Antibody variants against an SCP2 domain

The target was an SCP2 domain-containing protein from Betaproteobacteria, possibly one domain of a longer chain. Its site was a largely helical surface bordered by loops and a short stretch of strand, and the binder was an antibody Fv.

Target sequence: MALPSTLDELFAGMPARLQADKAAGVVSRFHFKLSGEPGGEWTVALDKGQCQVEKGLTGEAKCVVEASGADYLAIERGELRPEVAFMQGKIKLSNLPEMMTLMQAFSRPA

Starting design: VH: QITLKESGPTLVKPTQTLTLTCTFSGFSLSTIGVIVSWIRQPPGKALEWLASINGNDLKVNNPSLKSRLTVTKDTSKNQVVLTMTNMDPVDTATYYCARMIRKYDRRAVLDIWGQGTLVTVSS VL: DIQMTQSPSSLSTSVGDRVTITCRASQDISDDLAWYQQKPGKAPKLLIYAADHLHSGVASRFSGSGSGTDFTFTISSLQPEDVATYFCQQYSWFPFTFGQGTKLEIK

Structure prediction before any mutation:
Amino acid sequence: MALPSTLDELFAGMPARLQADKAAGVVSRFHFKLSGEPGGEWTVALDKGQCQVEKGLTGEAKCVVEASGADYLAIERGELRPEVAFMQGKIKLSNLPEMMTLMQAFSRPA
Amino acid sequence: QITLKESGPTLVKPTQTLTLTCTFSGFSLSTIGVIVSWIRQPPGKALEWLASINGNDLKVNNPSLKSRLTVTKDTSKNQVVLTMTNMDPVDTATYYCARMIRKYDRRAVLDIWGQGTLVTVSS
Amino acid sequence: DIQMTQSPSSLSTSVGDRVTITCRASQDISDDLAWYQQKPGKAPKLLIYAADHLHSGVASRFSGSGSGTDFTFTISSLQPEDVATYFCQQYSWFPFTFGQGTKLEIK
Repeated sequence: MALPSTLDELFAGMPARLQADKAAGVVSRFHFKLSGEPGGEWTVALDKGQCQVEKGLTGEAKCVVEASGADYLAIERGELRPEVAFMQGKIKLSNLPEMMTLMQAFSRPA
Repeated sequence: QITLKESGPTLVKPTQTLTLTCTFSGFSLSTIGVIVSWIRQPPGKALEWLASINGNDLKVNNPSLKSRLTVTKDTSKNQVVLTMTNMDPVDTATYYCARMIRKYDRRAVLDIWGQGTLVTVSS
Repeated sequence: DIQMTQSPSSLSTSVGDRVTITCRASQDISDDLAWYQQKPGKAPKLLIYAADHLHSGVASRFSGSGSGTDFTFTISSLQPEDVATYFCQQYSWFPFTFGQGTKLEIK
């Protein structure tokens, strides 16, 4: 359970962090638009306790997440608290409650 | 039957810290997608969202009050606590807690509110 | 912050009349708009979510419409028990914001 050091590691590791029993009733799709270096675009899909992650933006997202890749990686590494990032304008969301559900469904990177 | 109830002091002096407790029943913060929120309404003015918290301690505060607000939870007691520092007469309001929950495939909405508690800030 | 502007601020009309209240958002909020009813000394009650979805247990005389920035709330035939203040609320963007309310009275 090593902390991810890159965005590719972060997203590739997401399916293993899903708490499938807690997410059994969740159907959702997230688009991550992460700017700068590191950066990129990812889609995270939740479907009844399953998680699929792919590079690029596919399907209809219920929540779009915009941040710099460095800031988002820092959040997931526990180096930047999500509430601080929101208050500083470092992360922007089209659906805050859906993002709160996403973060609840996954265990933290260890 | 789902209920929420606010409790705490009804009179606070300027500069003091307000602590309000929301006690709820009929649902749990351990259920995924459940959020408890604090909202206030100054007399004769619009409602103002203050803070939200979920079962994993993800919390989000209104930026206009950021340094003054702390929200915490005790999931085993079905309680959420709002702490607001340096109270001022302009903070006089009715304070509500409410449940925010996803409606089918739609975004989460404030579907059930507590009765509210009036907090007056005066010398 | 997204500003929600309701119109009118107050309204006095007769039982049986059609009531229309509008809400305008300062930015596009898609259909992430809720309408609440609040009677004096009582908790707000959710009536409509997603702009036009009637919440469970709410009378069919209540309805909503709109998307983007312009939203409408309608009571098709006003009843005596509908005397209250009505608010819109956006829940699309942080922070969540409310309209100032429309006080509805029966003359």

All structures and effects on binding were computational calls based on a predicted interface, and none was measured. Numbering is sequential along each chain. Each mutant was built from and compared with the baseline, the best design up to that point.

Consider VH N54L, which was predicted to worsen binding. In CDR-H2, the asparagine had rested against target M100 and hydrogen-bonded to its backbone. Leucine cannot make that bond, a plausible cause, although the mutant could not be placed reliably.

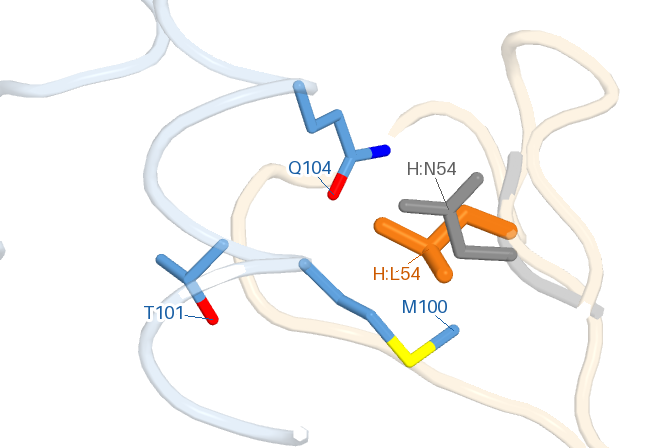
VH N54L beside target M100, T101 and Q104, with the old side chain gray, the new one orange and target residues blue. The close-ups each come from a single predicted structure, whose polar contacts are dashed; the text goes by what most predictions agree on, which may be fewer bonds.

Predicted binding, given VH V34L, dropped. This CDR-H1 valine had only grazed target Q104, and the mutant's pose was uncertain, so the contacts did not explain the loss.

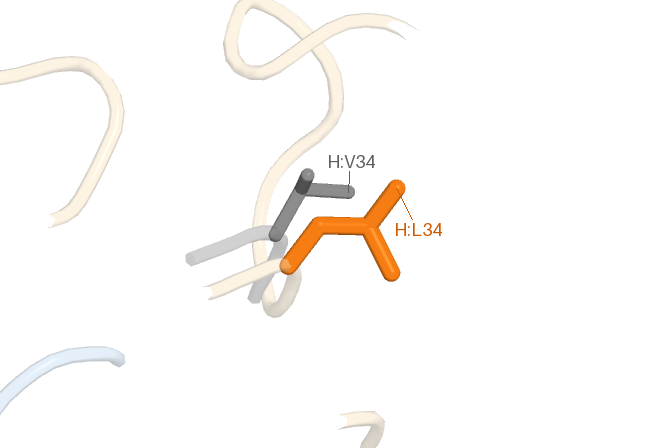
VH V34L, with no target residue close enough to draw.

The computed verdict on VL F94L was a setback. The CDR-L3 ring had leaned on target L96, and no dependable pose emerged without it. Leucine is also hydrophobic, so ring size or shape may have mattered.

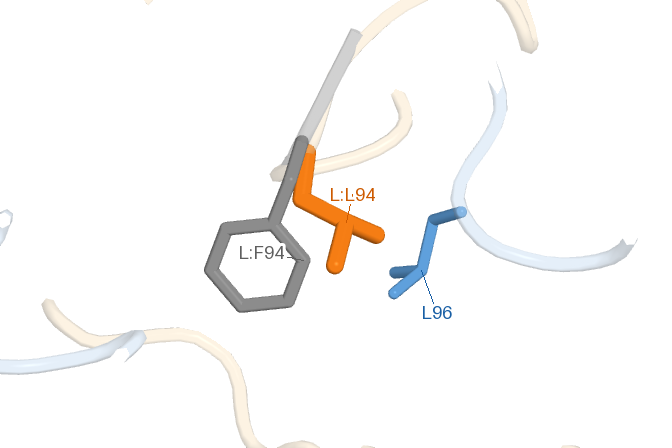
VL F94L, laid onto the earlier pose, beside target L96.

The VH G33I mutant was modelled as a weaker binder than the baseline. The backbone of this CDR-H1 glycine had hydrogen-bonded to target Q104, whereas the mutant's placement was unclear. A branched side chain may have crowded that close approach or altered the loop.

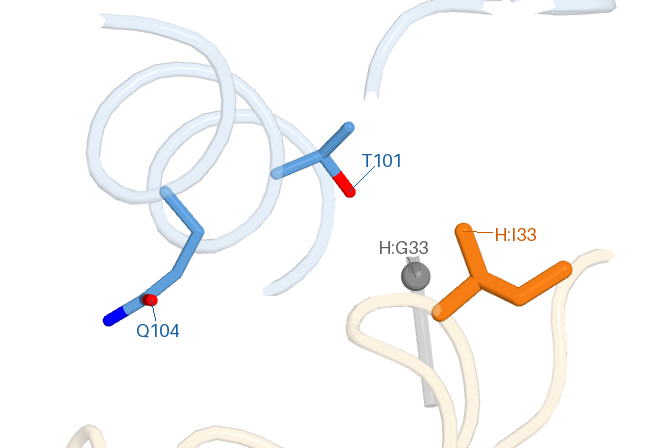
VH G33I beside target T101 and Q104.

Predicted binding with VH T31Q held. Both residues merely brushed target Q104 from CDR-H1, suggesting a peripheral position. VL F94 gained contact with target F86 to no evident benefit, and the mutation was not kept.

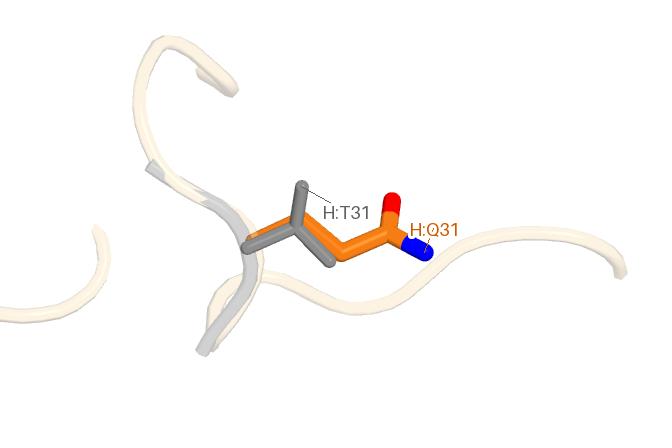
VH T31Q, with no target residue close enough to draw.

VH N54Y was expected to make a looser binder. The mutant had no trustworthy pose in which to examine the former hydrogen bond to target M100. Together with the leucine result, this suggested a spot suited to a small polar side chain.

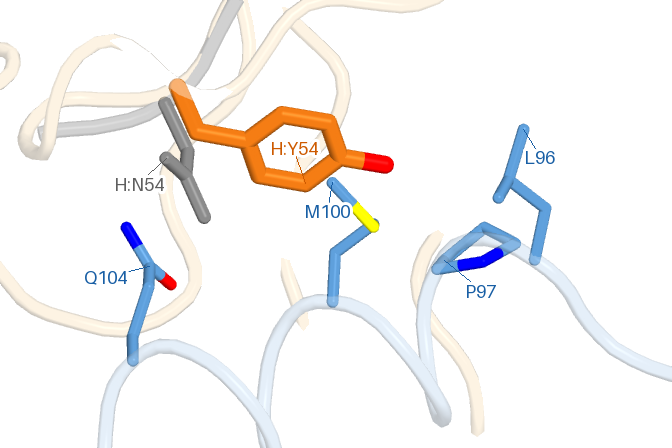
VH N54Y among target L96, P97, M100 and Q104.

Consider VH R107F, which worsened modelled binding. The CDR-H3 arginine had hydrogen-bonded to the backbone of target S94 and lain against target N95. Phenylalanine has no side-chain donor, which may have cost this baseline a needed anchor, but its placement was uncertain.

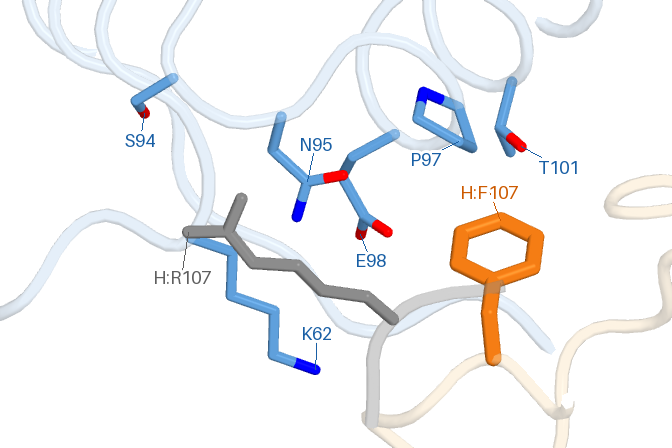
VH R107F, laid onto the earlier pose, near target K62, S94, N95 and P97.

Given VH I35V, computed binding fell. The CDR-H1 isoleucine had sat against target P97 and M100. Valine is one carbon smaller and perhaps underfilled this nonpolar patch, though no reliable pose confirmed it.

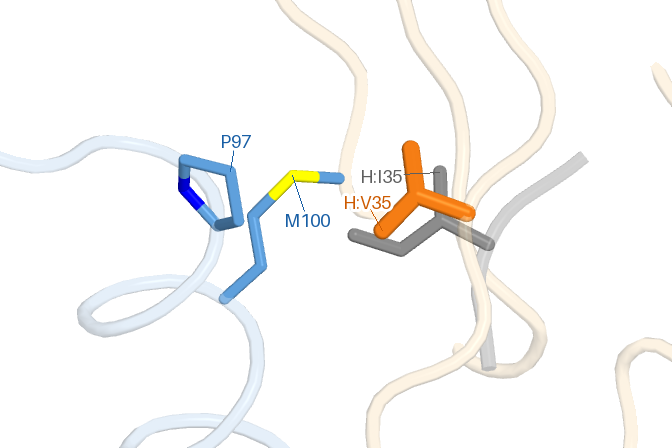
VH I35V beside target P97 and M100.

VH N56Y amounted to a predicted setback. The CDR-H2 asparagine had lain alongside target Q104. The mutant's position was unresolved, but a bulky ring may have fitted this polar contact poorly.

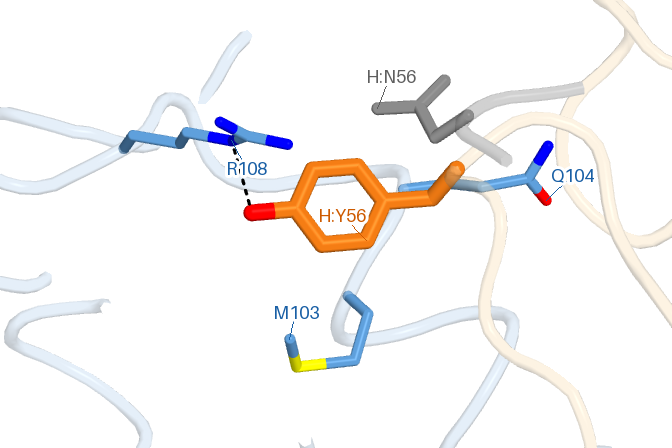
VH N56Y near target M103, Q104 and R108.

The VH I35L mutant was the weaker binder in the prediction. It could not be confidently seated against target P97 and M100. Since leucine matches isoleucine in size and valine matches its branching, the patch seemed to need both features.

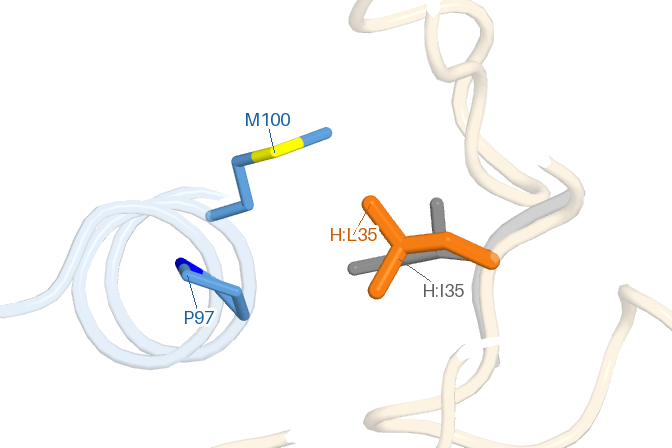
VH I35L beside target P97 and M100.

Modelled binding with VH R102Q worsened. This CDR-H3 arginine had formed a salt bridge with target E98 and a hydrogen bond to the backbone of target V27. The shorter, neutral glutamine left the pose in doubt, suggesting that these bonds outweighed any repulsion from nearby target K62.

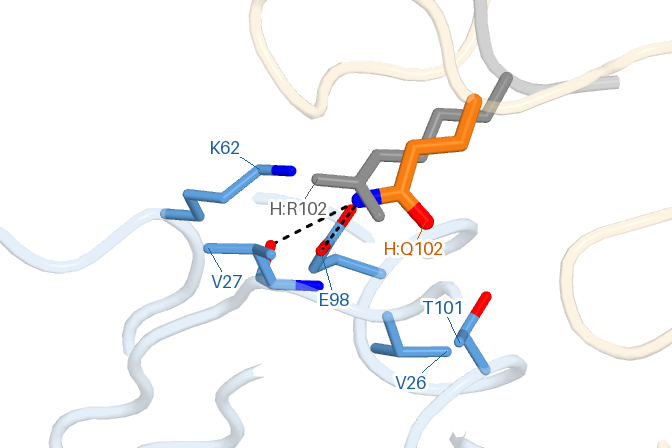
VH R102Q near target V27, K62 and E98.

VH V60F was predicted to make a tighter binder, and it replaced the starting design as the baseline. The CDR-H2 valine had touched target F86 and L96, and phenylalanine also reached target L93 and M100, probably filling the hydrophobic patch better. VH P63 and VL F94 gained contact with target F86, while VL F96 lost target L96.

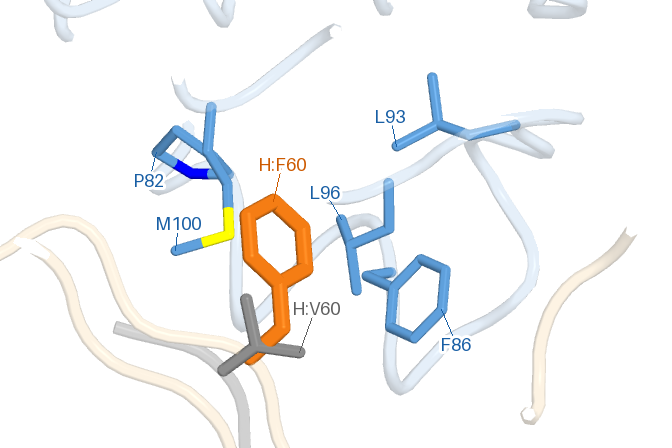
VH V60F among target F86, L93, L96 and M100.

Consider VH R107F again, which now improved predicted binding and was kept. The arginine's hydrogen bonds to the backbone of target K62 and S94 gave way to ring packing against target P97. Among other shifts, VL S92 gained a hydrogen bond to the backbone of target S94, and VH A108 lost target P97. Only VH V60F distinguished the two attempts, so firmer hydrophobic anchoring may have made the exchange worthwhile.

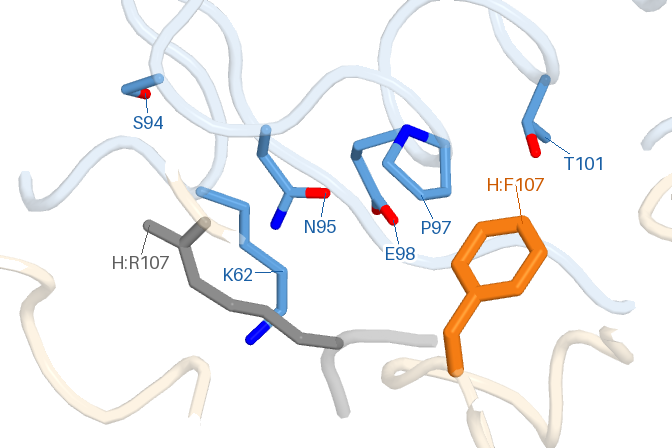
VH R107F near target K62, S94, N95 and P97.

Computed binding, given VH I32P, dropped sharply. The CDR-H1 isoleucine had nestled against target K22, T101, Q104 and A105, and the mutant had no convincing pose. Proline may have both removed packing and distorted the backbone next to VH G33.

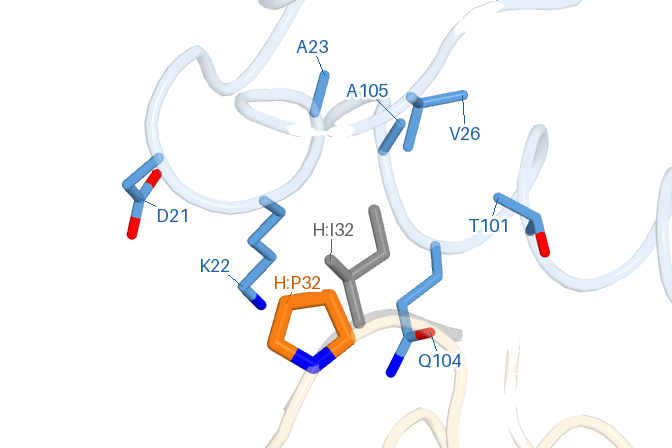
VH I32P among target K22, T101, Q104 and A105.

The prediction for VH F60Y was a large setback. Both rings touched target E83, F86, L96 and M100, so the contacts did not explain it. One possibility was the cost of burying a hydroxyl in a mostly nonpolar patch.

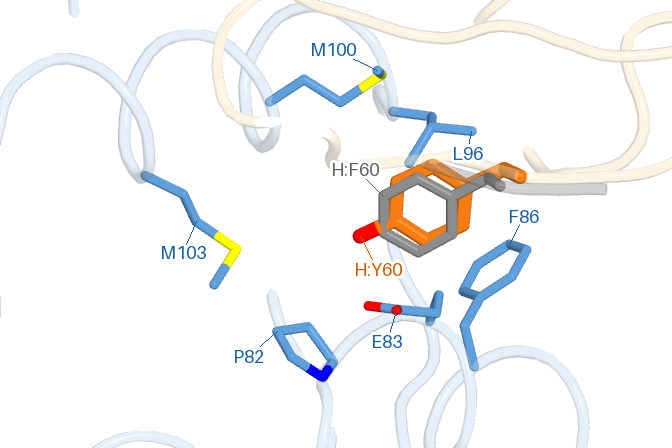
VH F60Y among target E83, F86, L96 and M100.

The VL S92G mutant was, as modelled, probably the weaker binder. This CDR-L3 position kept its backbone-to-backbone hydrogen bond with target N95 but lost the serine's bond to the backbone of target S94. The hydroxyl may therefore have helped, and serine stayed.

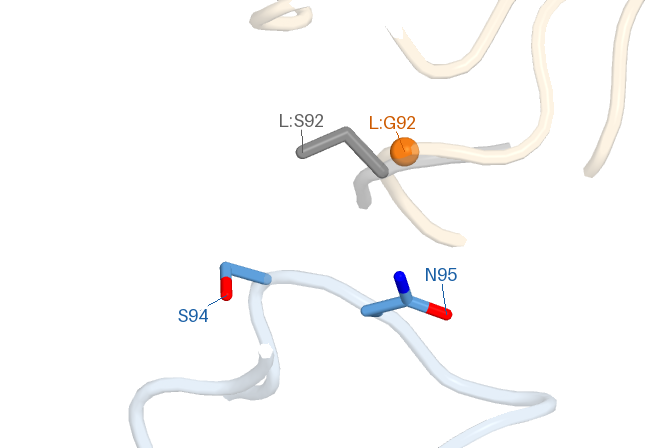
VL S92G beside target S94 and N95.

Predicted binding with VL Y91S stayed about level, and the baseline was unchanged. The CDR-L3 tyrosine had only skimmed target S94 through P97, and serine did much the same without reaching target L96. The ring apparently contributed little.

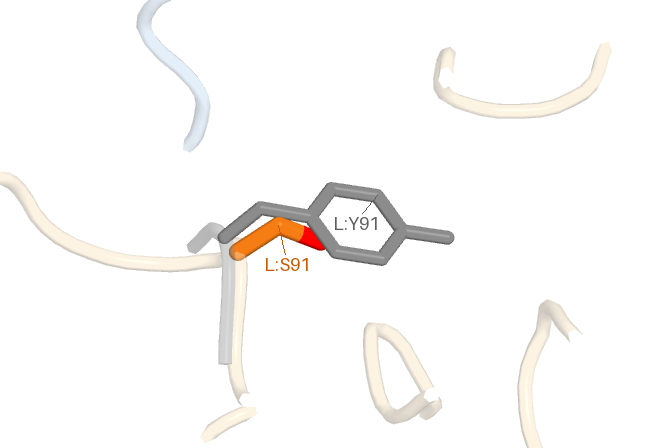
VL Y91S, with no target residue close enough to draw.

VL D32N was expected to make a tighter binder and became the baseline. Both residues hydrogen-bonded to target N95 from CDR-L1, so that contact alone did not explain the gain, though a neutral amide may be cheaper to bury. VL S92 moved its backbone bond from target N95 to L96, VL W93 traded target K92 for F86 and L96, and VH L58 lost target M103.

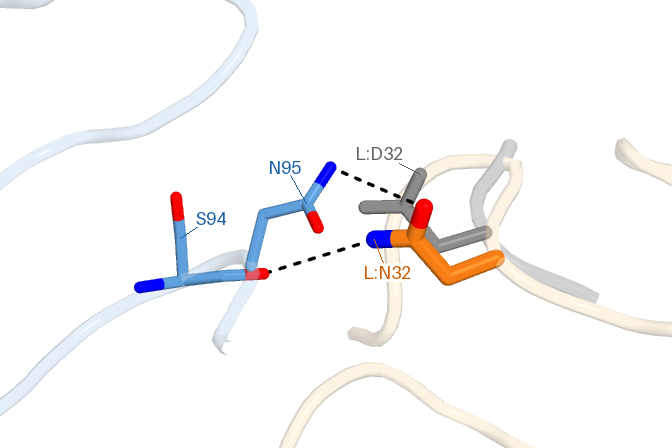
VL D32N beside target S94 and N95.

The best design carried VH V60F/R107F and VL D32N. It was predicted to bind far better than the start, with a confidently modelled interface.

Final design: VH: QITLKESGPTLVKPTQTLTLTCTFSGFSLSTIGVIVSWIRQPPGKALEWLASINGNDLKFNNPSLKSRLTVTKDTSKNQVVLTMTNMDPVDTATYYCARMIRKYDRFAVLDIWGQGTLVTVSS VL: DIQMTQSPSSLSTSVGDRVTITCRASQDISDNLAWYQQKPGKAPKLLIYAADHLHSGVASRFSGSGSGTDFTFTISSLQPEDVATYFCQQYSWFPFTFGQGTKLEIK

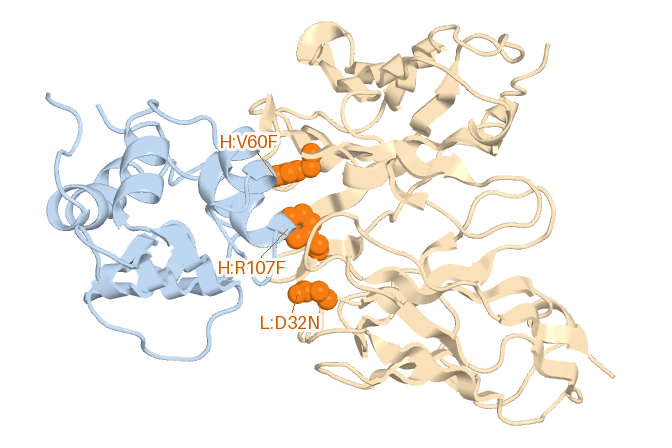
The final complex, with the target pale blue, the binder pale orange and the side chains that differ from the start as orange spheres.

The predictions favored hydrophobic coverage of target F86, L96, P97 and M100. That meant phenylalanine at VH 60 and VL 94, isoleucine at VH 35 and, once VH F60 was present, phenylalanine at VH 107, with VL W93 and F96 alongside. Near target Q104, they favored isoleucine at VH 32, glycine at VH 33 and asparagine at VH 56.

The preferred polar partners were VH R102 for target E98 and V27, neutral VL N32 for target N95, and probably VL S92 for target S94. Asparagine was also preferred at VH 54, although its hydrogen bond to target M100 was absent from the final model. The predictions argued most strongly against proline at VH 32 and tyrosine at VH 60, and also against the bulkier residues tried at VH 33, 34, 54 and 56.